# Reshaping an antibody against a Fibrobacter UPF0235 protein

The surface this antibody Fv covered on UPF0235 protein GX267_09580, from Fibrobacter sp., ran from the N-terminal strand, past an acidic turn, to the C-terminal helix. All structures and binding effects described here were computed, not measured.

Target: MKNCSIEIRLKPRAKKDQIQLSEDGTLEVSVTSPPVDNKANQHLIKLLADKLDLPKRSLEIIRGEHCRNKVISVEGLSGDEIIQRLKQ

Starting antibody: VH: QVQLVQSGAEVKKPGSSVKVSCKASGGTFSNSRISWVRQAPGQGLEWMGWIIPVFGLANYAQKFQGRVIITADESSNTAYMELNSLKSEDTAVYYCAKHDNPFWVKDPDGDDEYDIIWGQGTMVTVSS VL: DIVLTQTPLSLPVSLGDQASISCRSSQSLLDAFGDDALHWYLQKPGQSPKLLIYKASNRESGVPDRFSGSGSGTDFTLKISRVEAEDLGVYFCSQIVKGYQWTFGAGTKLELK

Structure prediction before any mutation:
């Protein structure tokens, strides 16, 4: 079965960790970690996994590993389930 | 079978407002994206804005910013578009259109940005 | 803002002719998922638009194989190999990828000579 995927915009060096829907409809993930090596990406995966109530291994960056706009593969949830968990 | 049923045709005077409803039956509503598009007689399609009901988030085309209000009622699966300060050039057919997912989700079982259900259209005529 | 430019705006044909419609985007329509997010619709008089081709080249269910889409990035083409009477109407290209604002081409009216 193919996994769902989500597009996010990563904001490193933020004042706090946060997942929010921007006014333009973009899913924005803020992390306090700097944008060096894997720190921001690892923090992104941890924060998103916690929000979706999934193990970190269920999430994989499949596009944009070195870009702010990233696509993340999500194993174990439907699109509707992802949306509902992100709303809470 | 997903359907969008819009409210009936309206005749309005300049300076007044119109509120068109769009009721979804079948399929999901709250997690979808509802857009409003109009078409003046003999003209092309013009996007007005969208709403994502579950988040209560609406976004508007710049041309309509300040005149259009798009809302949704999740309990009745109904979206609304209100256009204020009507002018004769607002005479058009107004369509709602439903996209199953927000922009940033791709579900391989329901790949949806192009899978659009259109309402039947609502003619709004603005005349003296 | 994205601009979609369709050519021609009017395309007179005889039944059985091949028809070709161009859509050019002011910016690349390659989305974050790697797809060309350019879609083609047909609108018949008095009706709402109906999807024909999604993601540049994929036919919607029930669309005859005489319809084909091609192109990538900024340049896209819709072809009809043998025009039939039911194909007459106005064809629109469309995108929503850039800024999440829904953009339409001006339309191409396919009509009998």
């Amino acid at each position: 079965m193919k996994n769902c995927s989500i597009e996010i915009r990563l904001k490193p060096r933020a004042k706090k960790d946060q997942i929010q829907l921007s006014e333009d409809g973009t899913l924005e993930v803020s992390v306090t970690s700097p944008p060096v090596d894997n720190k921001a990406n690892q923090h992104l995966i941890k924060l998103l996994a916690d929000k979706l109530d999934l193990p970190k291994r269920s999430l994989e960056i499949i596009r944009g590993e070195h870009c702010r706009n990233k696509v993340i593969s999500v194993e174990g949830l439907s699109g509707d389930e992802i949306i509902q968990r992100l709303k809470q | 079978q997903v359907q969008l049923v819009q409210s009936g045709a309206e005749v309005k005077k300049p300076g007044s407002s119109v509120k068109v409803s769009c009721k979804a039956s079948g399929g999901t509503f709250s997690n979808s994206r509802i857009s409003w598009v109009r078409q003046a007689p003999g003209q092309g399609l013009e996007w007005m804005g969208w709403i994502i009901p579950v988040f209560g988030l609406a976004n508007y085309a710049q041309k309509f910013q300040g005149r259009v209000i798009i809302t949704a009622d999740e309990s009745s699966n109904t979206a609304y578009m209100e256009l204020n300060s009507l002018k004769s050039e607002d005479t058009a057919v107004y369509y709602c259109a439903k996209h199953d997912n927000p922009f940033w989700v791709k579900d391989p079982d329901g790949d949806d940005e192009y899978d659009i259900i259109w309402g039947q259209g609502t003619m709004v005529t603005v005349s003296s | 803002d994205i601009v979609l430019t369709q050519t021609p705006l009017s395309l007179p044909v005889s039944l059985g002719d091949q028809a070709s419609i161009s859509c050019r985007s002011s910016q690349s329509l390659l989305d974050a998922f790697g797809d060309d997010a350019l879609h083609w619709y047909l609108q018949k008089p008095g009706q709402s638009p109906k999807l024909l081709i999604y993601k540049a080249s994929n036919r919607e269910s029930g669309v005859p194989d005489r319809f084909s889409g091609s192109g990538s990035g900024t340049d896209f083409t819709l072809k009809i190999s043998r025009v039939e009477a039911e194909d007459l109407g106005v064809y629109f290209c469309s995108q929503i990828v850039k800024g999440y604002q829904w953009t339409f081409g001006a339309g191409t009216k396919l009509e009998l000579k």

Antibody residues carry H: (heavy) or L: (light), and target residues have no prefix. Numbering is sequential along each chain.

## H:D109L

H:Asp109, in CDR-H3, had no steady target contact. With leucine there, the antibody was predicted to bind as before. Leucine only grazed Met1, probably burying too little surface to matter.

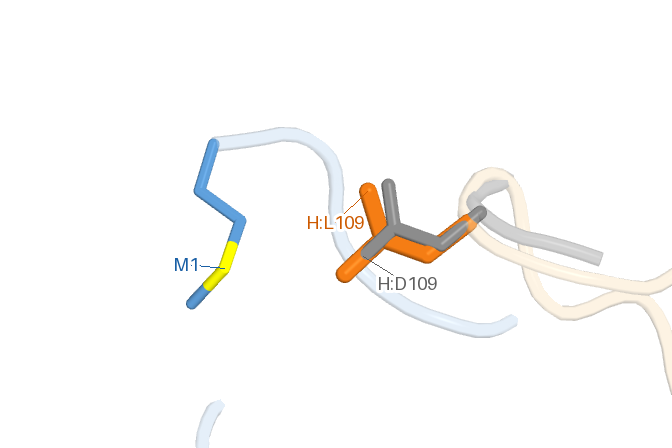
H:D109L near Met1, with the old side chain gray, the new one orange and target residues blue. Dashes in these pictures mark polar contacts in a single prediction; the discussion ignores those that don't recur across predictions.

## H:F55V/H:D107N/L:G34S

H:Phe55 rested against Leu21, Ile83 and Lys87, while H:Asp107 brushed Cys4 and Gly79, and L:Gly34 brushed Arg63. The predicted result was a loss relative to the starting design.

Serine hydrogen-bonded to Arg63 and asparagine remained peripheral, but valine reached only Leu21. H:Trp104 also lost its packing against Glu7 and its bond to Gly25. Removing the ring may have outweighed the new bond.

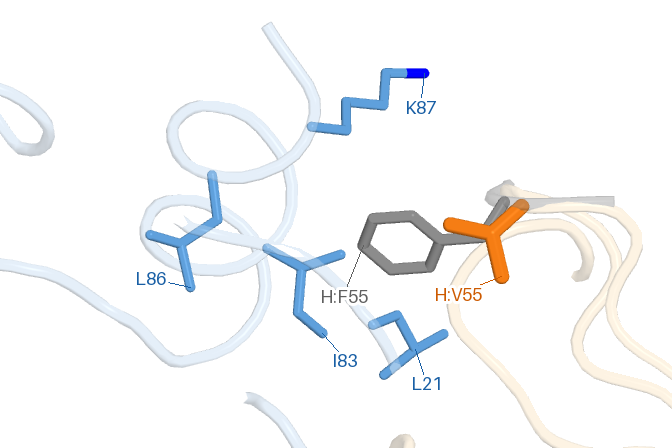
H:F55V with Leu21, Ile83, Leu86 and Lys87.

## H:P108Y

H:Pro108, in CDR-H3, lay against Lys2 and Cys4. The computed effect of tyrosine was neutral. It traded those contacts for packing and a backbone hydrogen bond with Asn3, apparently an even exchange.

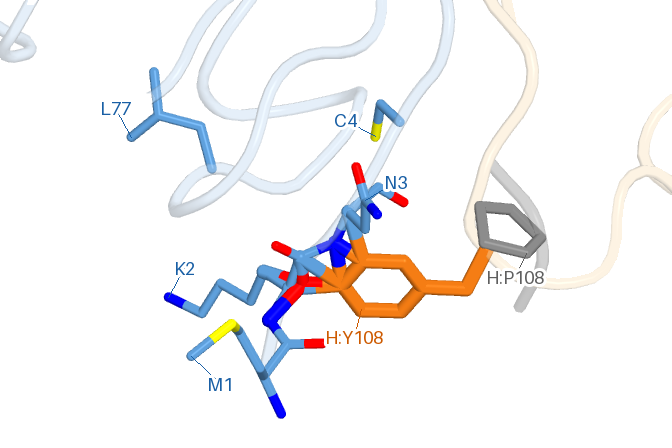
H:P108Y with Met1, Lys2, Asn3 and Cys4.

## H:P108N

The same proline, beside Lys2 and Cys4, became asparagine. This mutant was predicted to bind more tightly and became the best design so far.

Asparagine paired with the Asn3 backbone, packed against Asn3 and Cys4, and added hydrogen bonds to Asn3 and Ser5. Unlike proline it has a backbone NH, but so does tyrosine, so its small polar side chain likely made the difference.

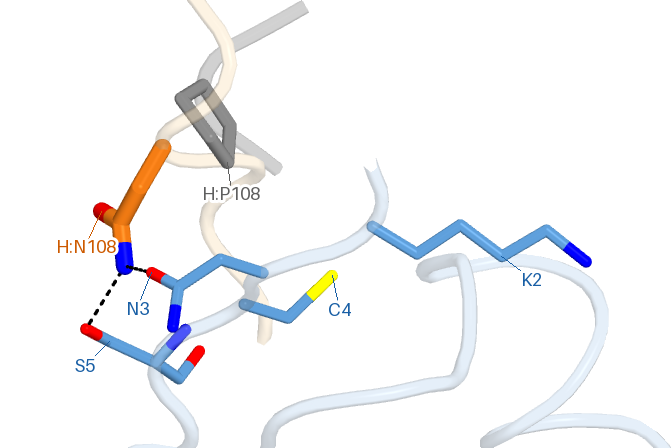
H:P108N with Lys2, Asn3, Cys4 and Ser5.

## L:A32M

L:Ala32, in CDR-L1, touched Glu7 and bonded to Arg63 through its backbone. Methionine brought a predicted loss against the best design so far. It kept those contacts and added Asn69, Lys70 and Val71, but H:Trp104 lost Ile83. Perhaps the added bulk shifted the fit.

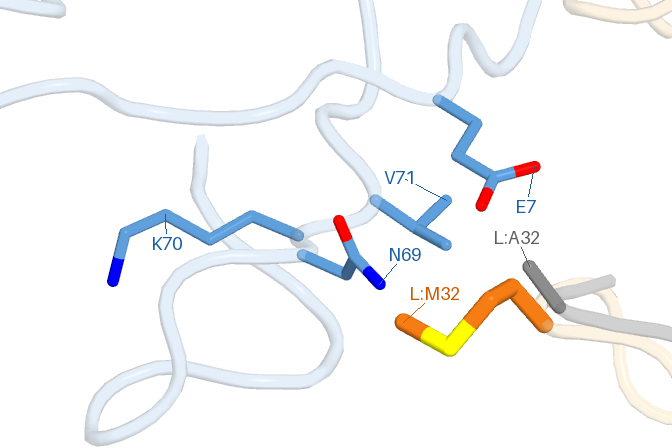
L:A32M with Glu7, Asn69, Lys70 and Val71.

## L:G99I

L:Gly99, in CDR-L3, made no lasting target contact. The modelled effect of isoleucine was neutral, presumably because it made none either.

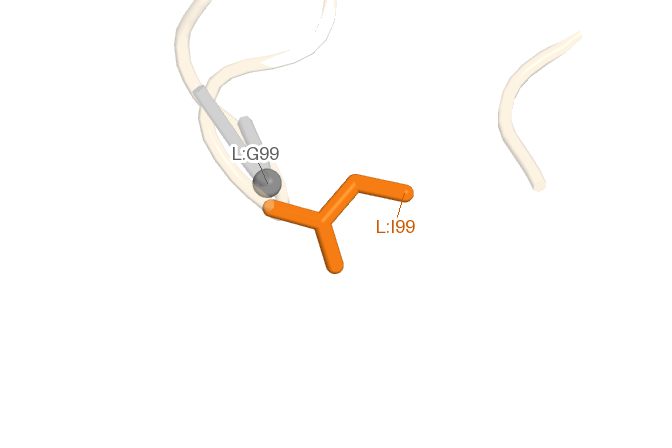
L:G99I, with no target residue close enough to draw.

## L:F33S

L:Phe33, in CDR-L1, covered Ser5, Ile6 and Val71. With serine, the antibody was predicted to bind far more loosely. Serine held no steady contact, and H:Asn108 lost its side-chain bonds and Cys4 packing. New CDR-H3 contacts with Gly25 and Gly79 did not compensate, suggesting that the ring helped seat both chains.

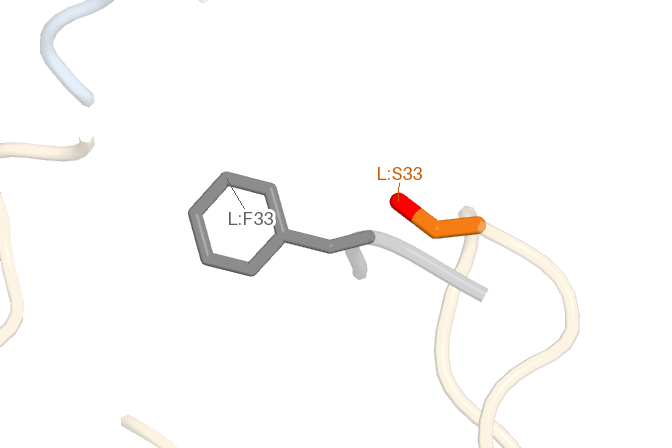
L:F33S, with the old binder laid onto the new pose and no target residue close enough to draw.

## H:L57I/H:N101E/H:D107Y

H:Leu57 touched Leu21 and Glu23, and H:Asn101 grazed Ile83. H:Asp107 by now met Cys4 and bonded to the Gly79 backbone. The result was a large predicted loss.

Isoleucine kept leucine's contacts, glutamate had no steady partner, and tyrosine merely skimmed the surface. Losing aspartate's bond may have hurt, though no change was tested alone.

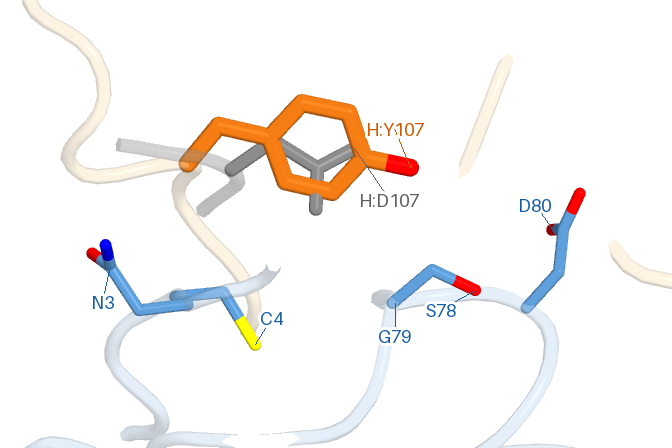
H:D107Y with Asn3, Cys4, Ser78, Gly79 and Asp80.

## H:P102V/H:N108Y/L:F33H

H:Pro102 touched Ile83, H:Asn108 bonded to Asn3 and Ser5, and L:Phe33 covered Ser5, Ile6 and Val71. The computed effect of replacing them was strongly detrimental.

Valine retained Ile83. Tyrosine kept the backbone pairing and a Ser5 bond but lost the side-chain bond to Asn3. The more polar histidine made only glancing contacts, a plausible contributor given the serine result.

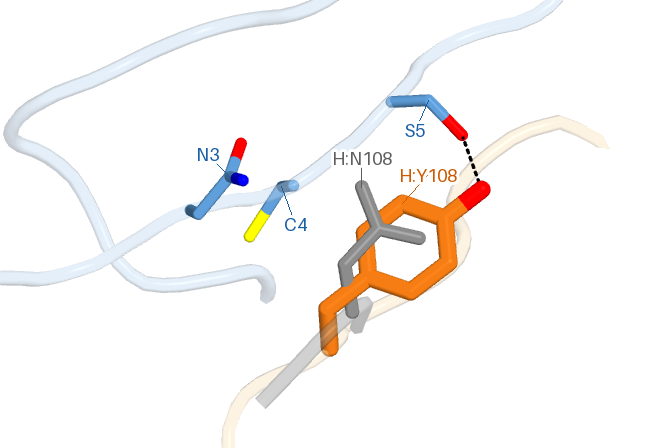
H:N108Y with Asn3, Cys4 and Ser5.

## H:F55I/H:P102Y/H:V105L

H:Phe55, H:Pro102 and H:Val105 all met Ile83, with the phenylalanine also reaching Leu21 and Lys87. This mutant was expected to bind more loosely.

Tyrosine and leucine retained Ile83, and leucine added Gly79, but isoleucine kept only Leu21. H:Asn31 also lost its bonds to Asp80 and Gln84. Once more, the missing ring may have loosened the hold on the helix.

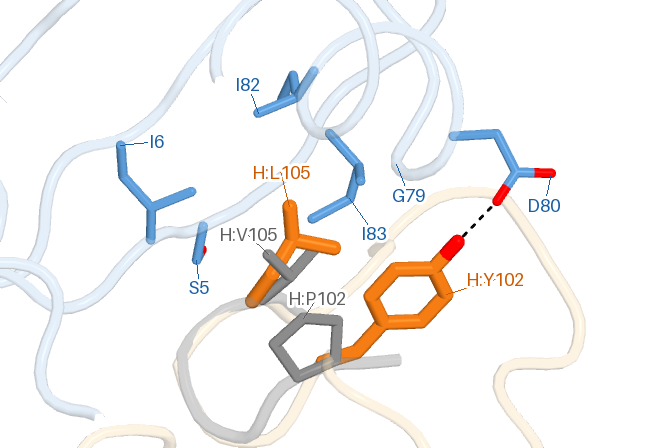
H:V105L and H:P102Y with Ile6, Gly79, Ile82 and Ile83.

## H:N108F

H:Asn108 bonded to Asn3 and Ser5 and touched Cys4. Phenylalanine produced a predicted loss against the best design so far. It kept only backbone pairing and packing with Asn3. Its ring cannot replace an amide's hydrogen bonds, which probably explained the drop.

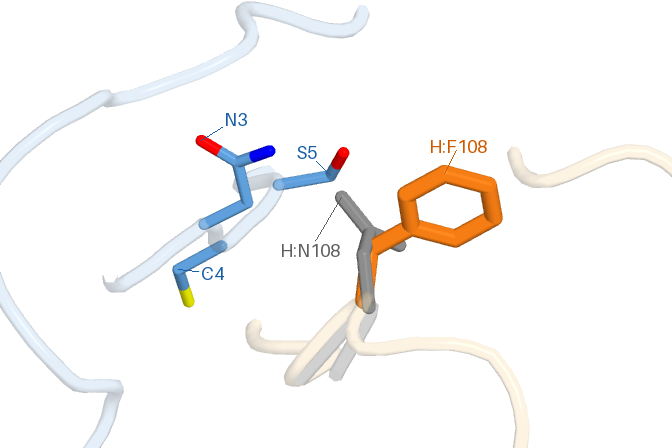
H:N108F with Asn3, Cys4 and Ser5.

## H:N31W

H:Asn31, in CDR-H1, bonded to Asp80 and Gln84 and leaned on Ile83. The modelled effect of tryptophan was severely detrimental. It settled against Leu21 and Lys87 instead, while H:Val54 lost Lys87 and H:Phe55 moved from the helix toward Ser22 and Glu23. The bulky indole seemed to displace them.

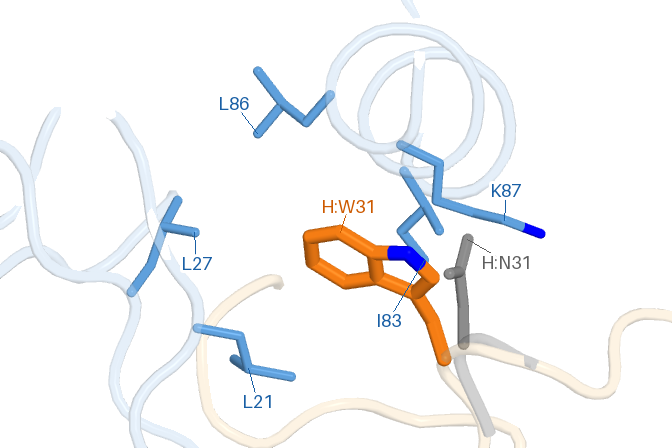
H:N31W with Leu21, Ile83 and Lys87, the old binder laid onto the new pose.

## H:L57E/L:A32G/L:Y100E

H:Leu57 lay against Leu21 and Glu23, L:Ala32 against Glu7, and L:Tyr100 against Gly25. With all three replaced, predicted binding was far weaker.

That packing vanished, although glycine kept the backbone bond to Arg63. L:Glu100 also sat near Asp24, so charge repulsion probably compounded the loss.

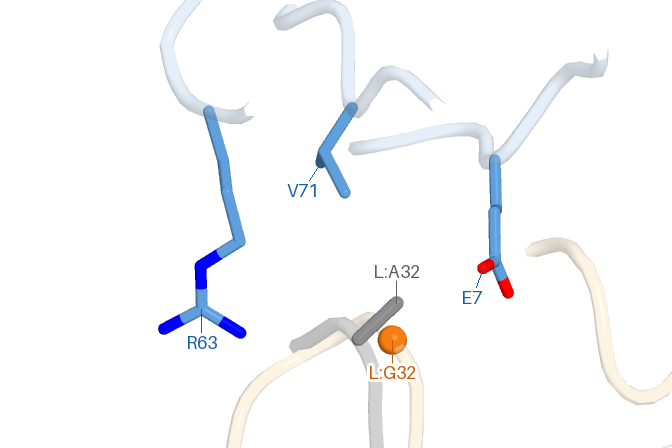
L:A32G with Glu7, Arg63 and Val71.

## H:N59Q

H:Asn59, in CDR-H2, bonded to the Glu23 backbone. Glutamine gave a computed loss in binding. It kept that bond and added one to the Asp24 backbone, and L:Lys98 gained a salt bridge with Glu7. However, H:Leu57 lost Glu23, and H:Trp104 and L:Tyr100 lost Gly25. The longer side chain may have nudged the turn away from them.

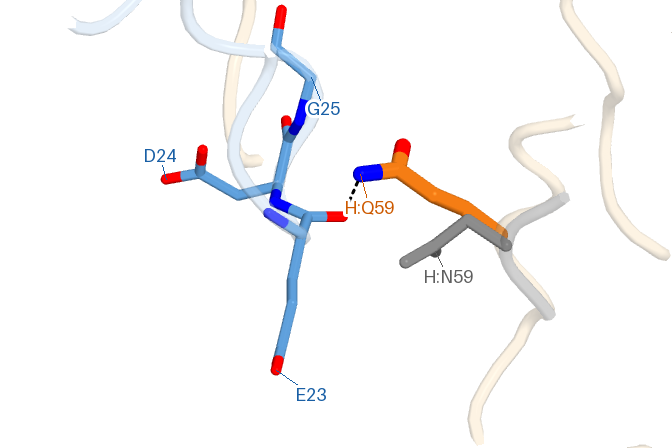
H:N59Q with Glu23, Asp24 and Gly25.

## H:V54I/H:V105L/H:E113T

H:Val54 touched Lys87, H:Val105 touched Ile83, and H:Glu113 had no steady contact. The predicted effect was favorable, and this mutant became the best design so far.

Isoleucine packed against Ile83 and Lys87, bonding to the latter through its backbone. Leucine reached Ile6, Gly79 and Ile82, while threonine stayed off the target. Fuller hydrophobic packing plausibly outweighed H:Trp104 losing Ile83 and H:Asp107 losing its Gly79 bond. No single change could be credited, and H:V105L had also appeared in a losing mutant.

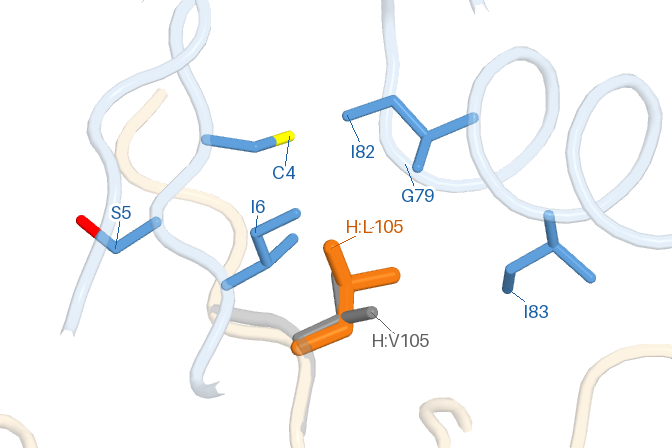
H:V105L with Ile6, Gly79, Ile82 and Ile83.

## L:F33L

L:Phe33 still covered Ser5, Ile6 and Val71. With leucine, the antibody was predicted to bind far more loosely. Only the Ile6 contact disappeared, which hardly explained so large a drop. The flat ring's shape may have mattered beyond its hydrophobicity.

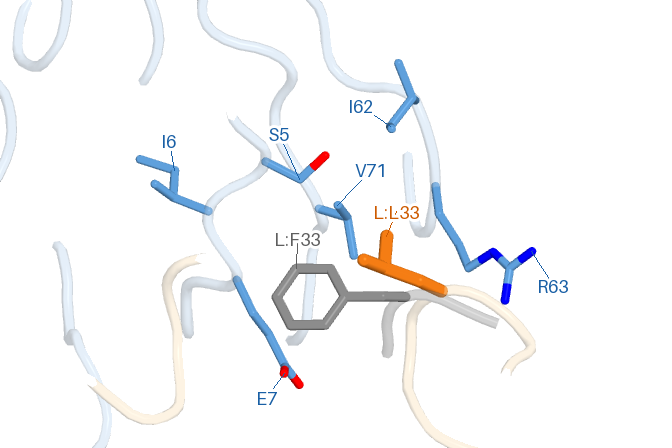
L:F33L with Ser5, Ile6, Glu7 and Val71.

## H:L57T/H:D111N/L:G99I

H:Leu57 met Leu21 and Glu23, whereas H:Asp111 and L:Gly99 had no steady partners. The outcome was a predicted loss against the best design so far.

Threonine and asparagine held no lasting contacts, and isoleucine grazed Asp24. H:Trp104 regained Ile83, but H:Trp50 lost Asp24 and H:Phe55 lost Lys87. Removing leucine was the likeliest cause, since L:G99I alone had been neutral.

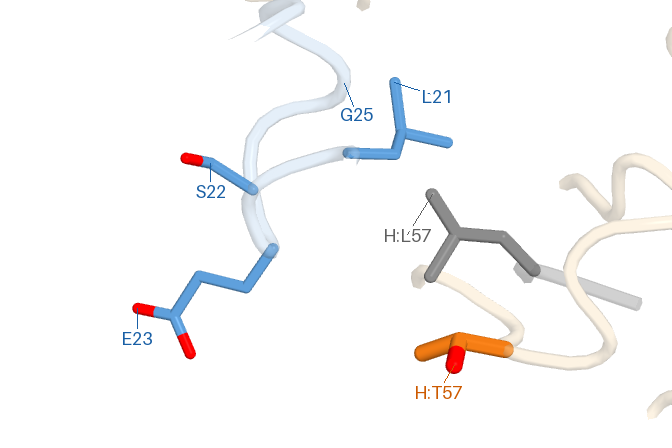
H:L57T with Leu21, Ser22, Glu23 and Gly25.

## What this target wants from a binder

The overall best design carried H:V54I/H:V105L/H:P108N/H:E113T. It was predicted to bind far better than the start, with a confidently modelled interface.

Final antibody: VH: QVQLVQSGAEVKKPGSSVKVSCKASGGTFSNSRISWVRQAPGQGLEWMGWIIPIFGLANYAQKFQGRVIITADESSNTAYMELNSLKSEDTAVYYCAKHDNPFWLKDNDGDDTYDIIWGQGTMVTVSS VL: DIVLTQTPLSLPVSLGDQASISCRSSQSLLDAFGDDALHWYLQKPGQSPKLLIYKASNRESGVPDRFSGSGSGTDFTLKISRVEAEDLGVYFCSQIVKGYQWTFGAGTKLELK

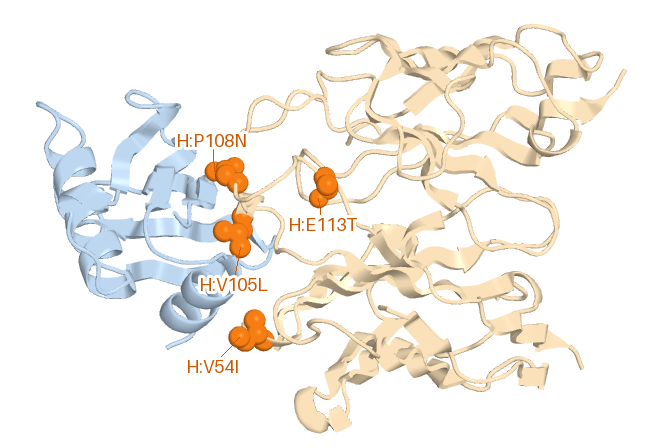
The final complex, with the target pale blue, the binder pale orange and the changed side chains as orange spheres.

Along the N-terminal strand, the predictions favored backbone pairing of H:Trp104, H:Lys106 and H:Asn108 with Glu7, Ser5 and Asn3. They also favored a small hydrogen-bonding amide at H:108 and phenylalanine at L:33.

Around Leu21 and the helix, they favored hydrophobic packing from H:Phe55, H:Leu57 and H:Trp104, joined by H:Ile54 and H:Leu105 in combination. Asparagines at H:31 and H:59 supplied short polar links to the helix and turn.

The predictions argued against trimming L:Phe33, H:Phe55 or H:Leu57, against adding bulk at H:31, H:59 or L:32, and tentatively against negative charge beside Asp24. New contacts often failed to pay when they disturbed existing ones.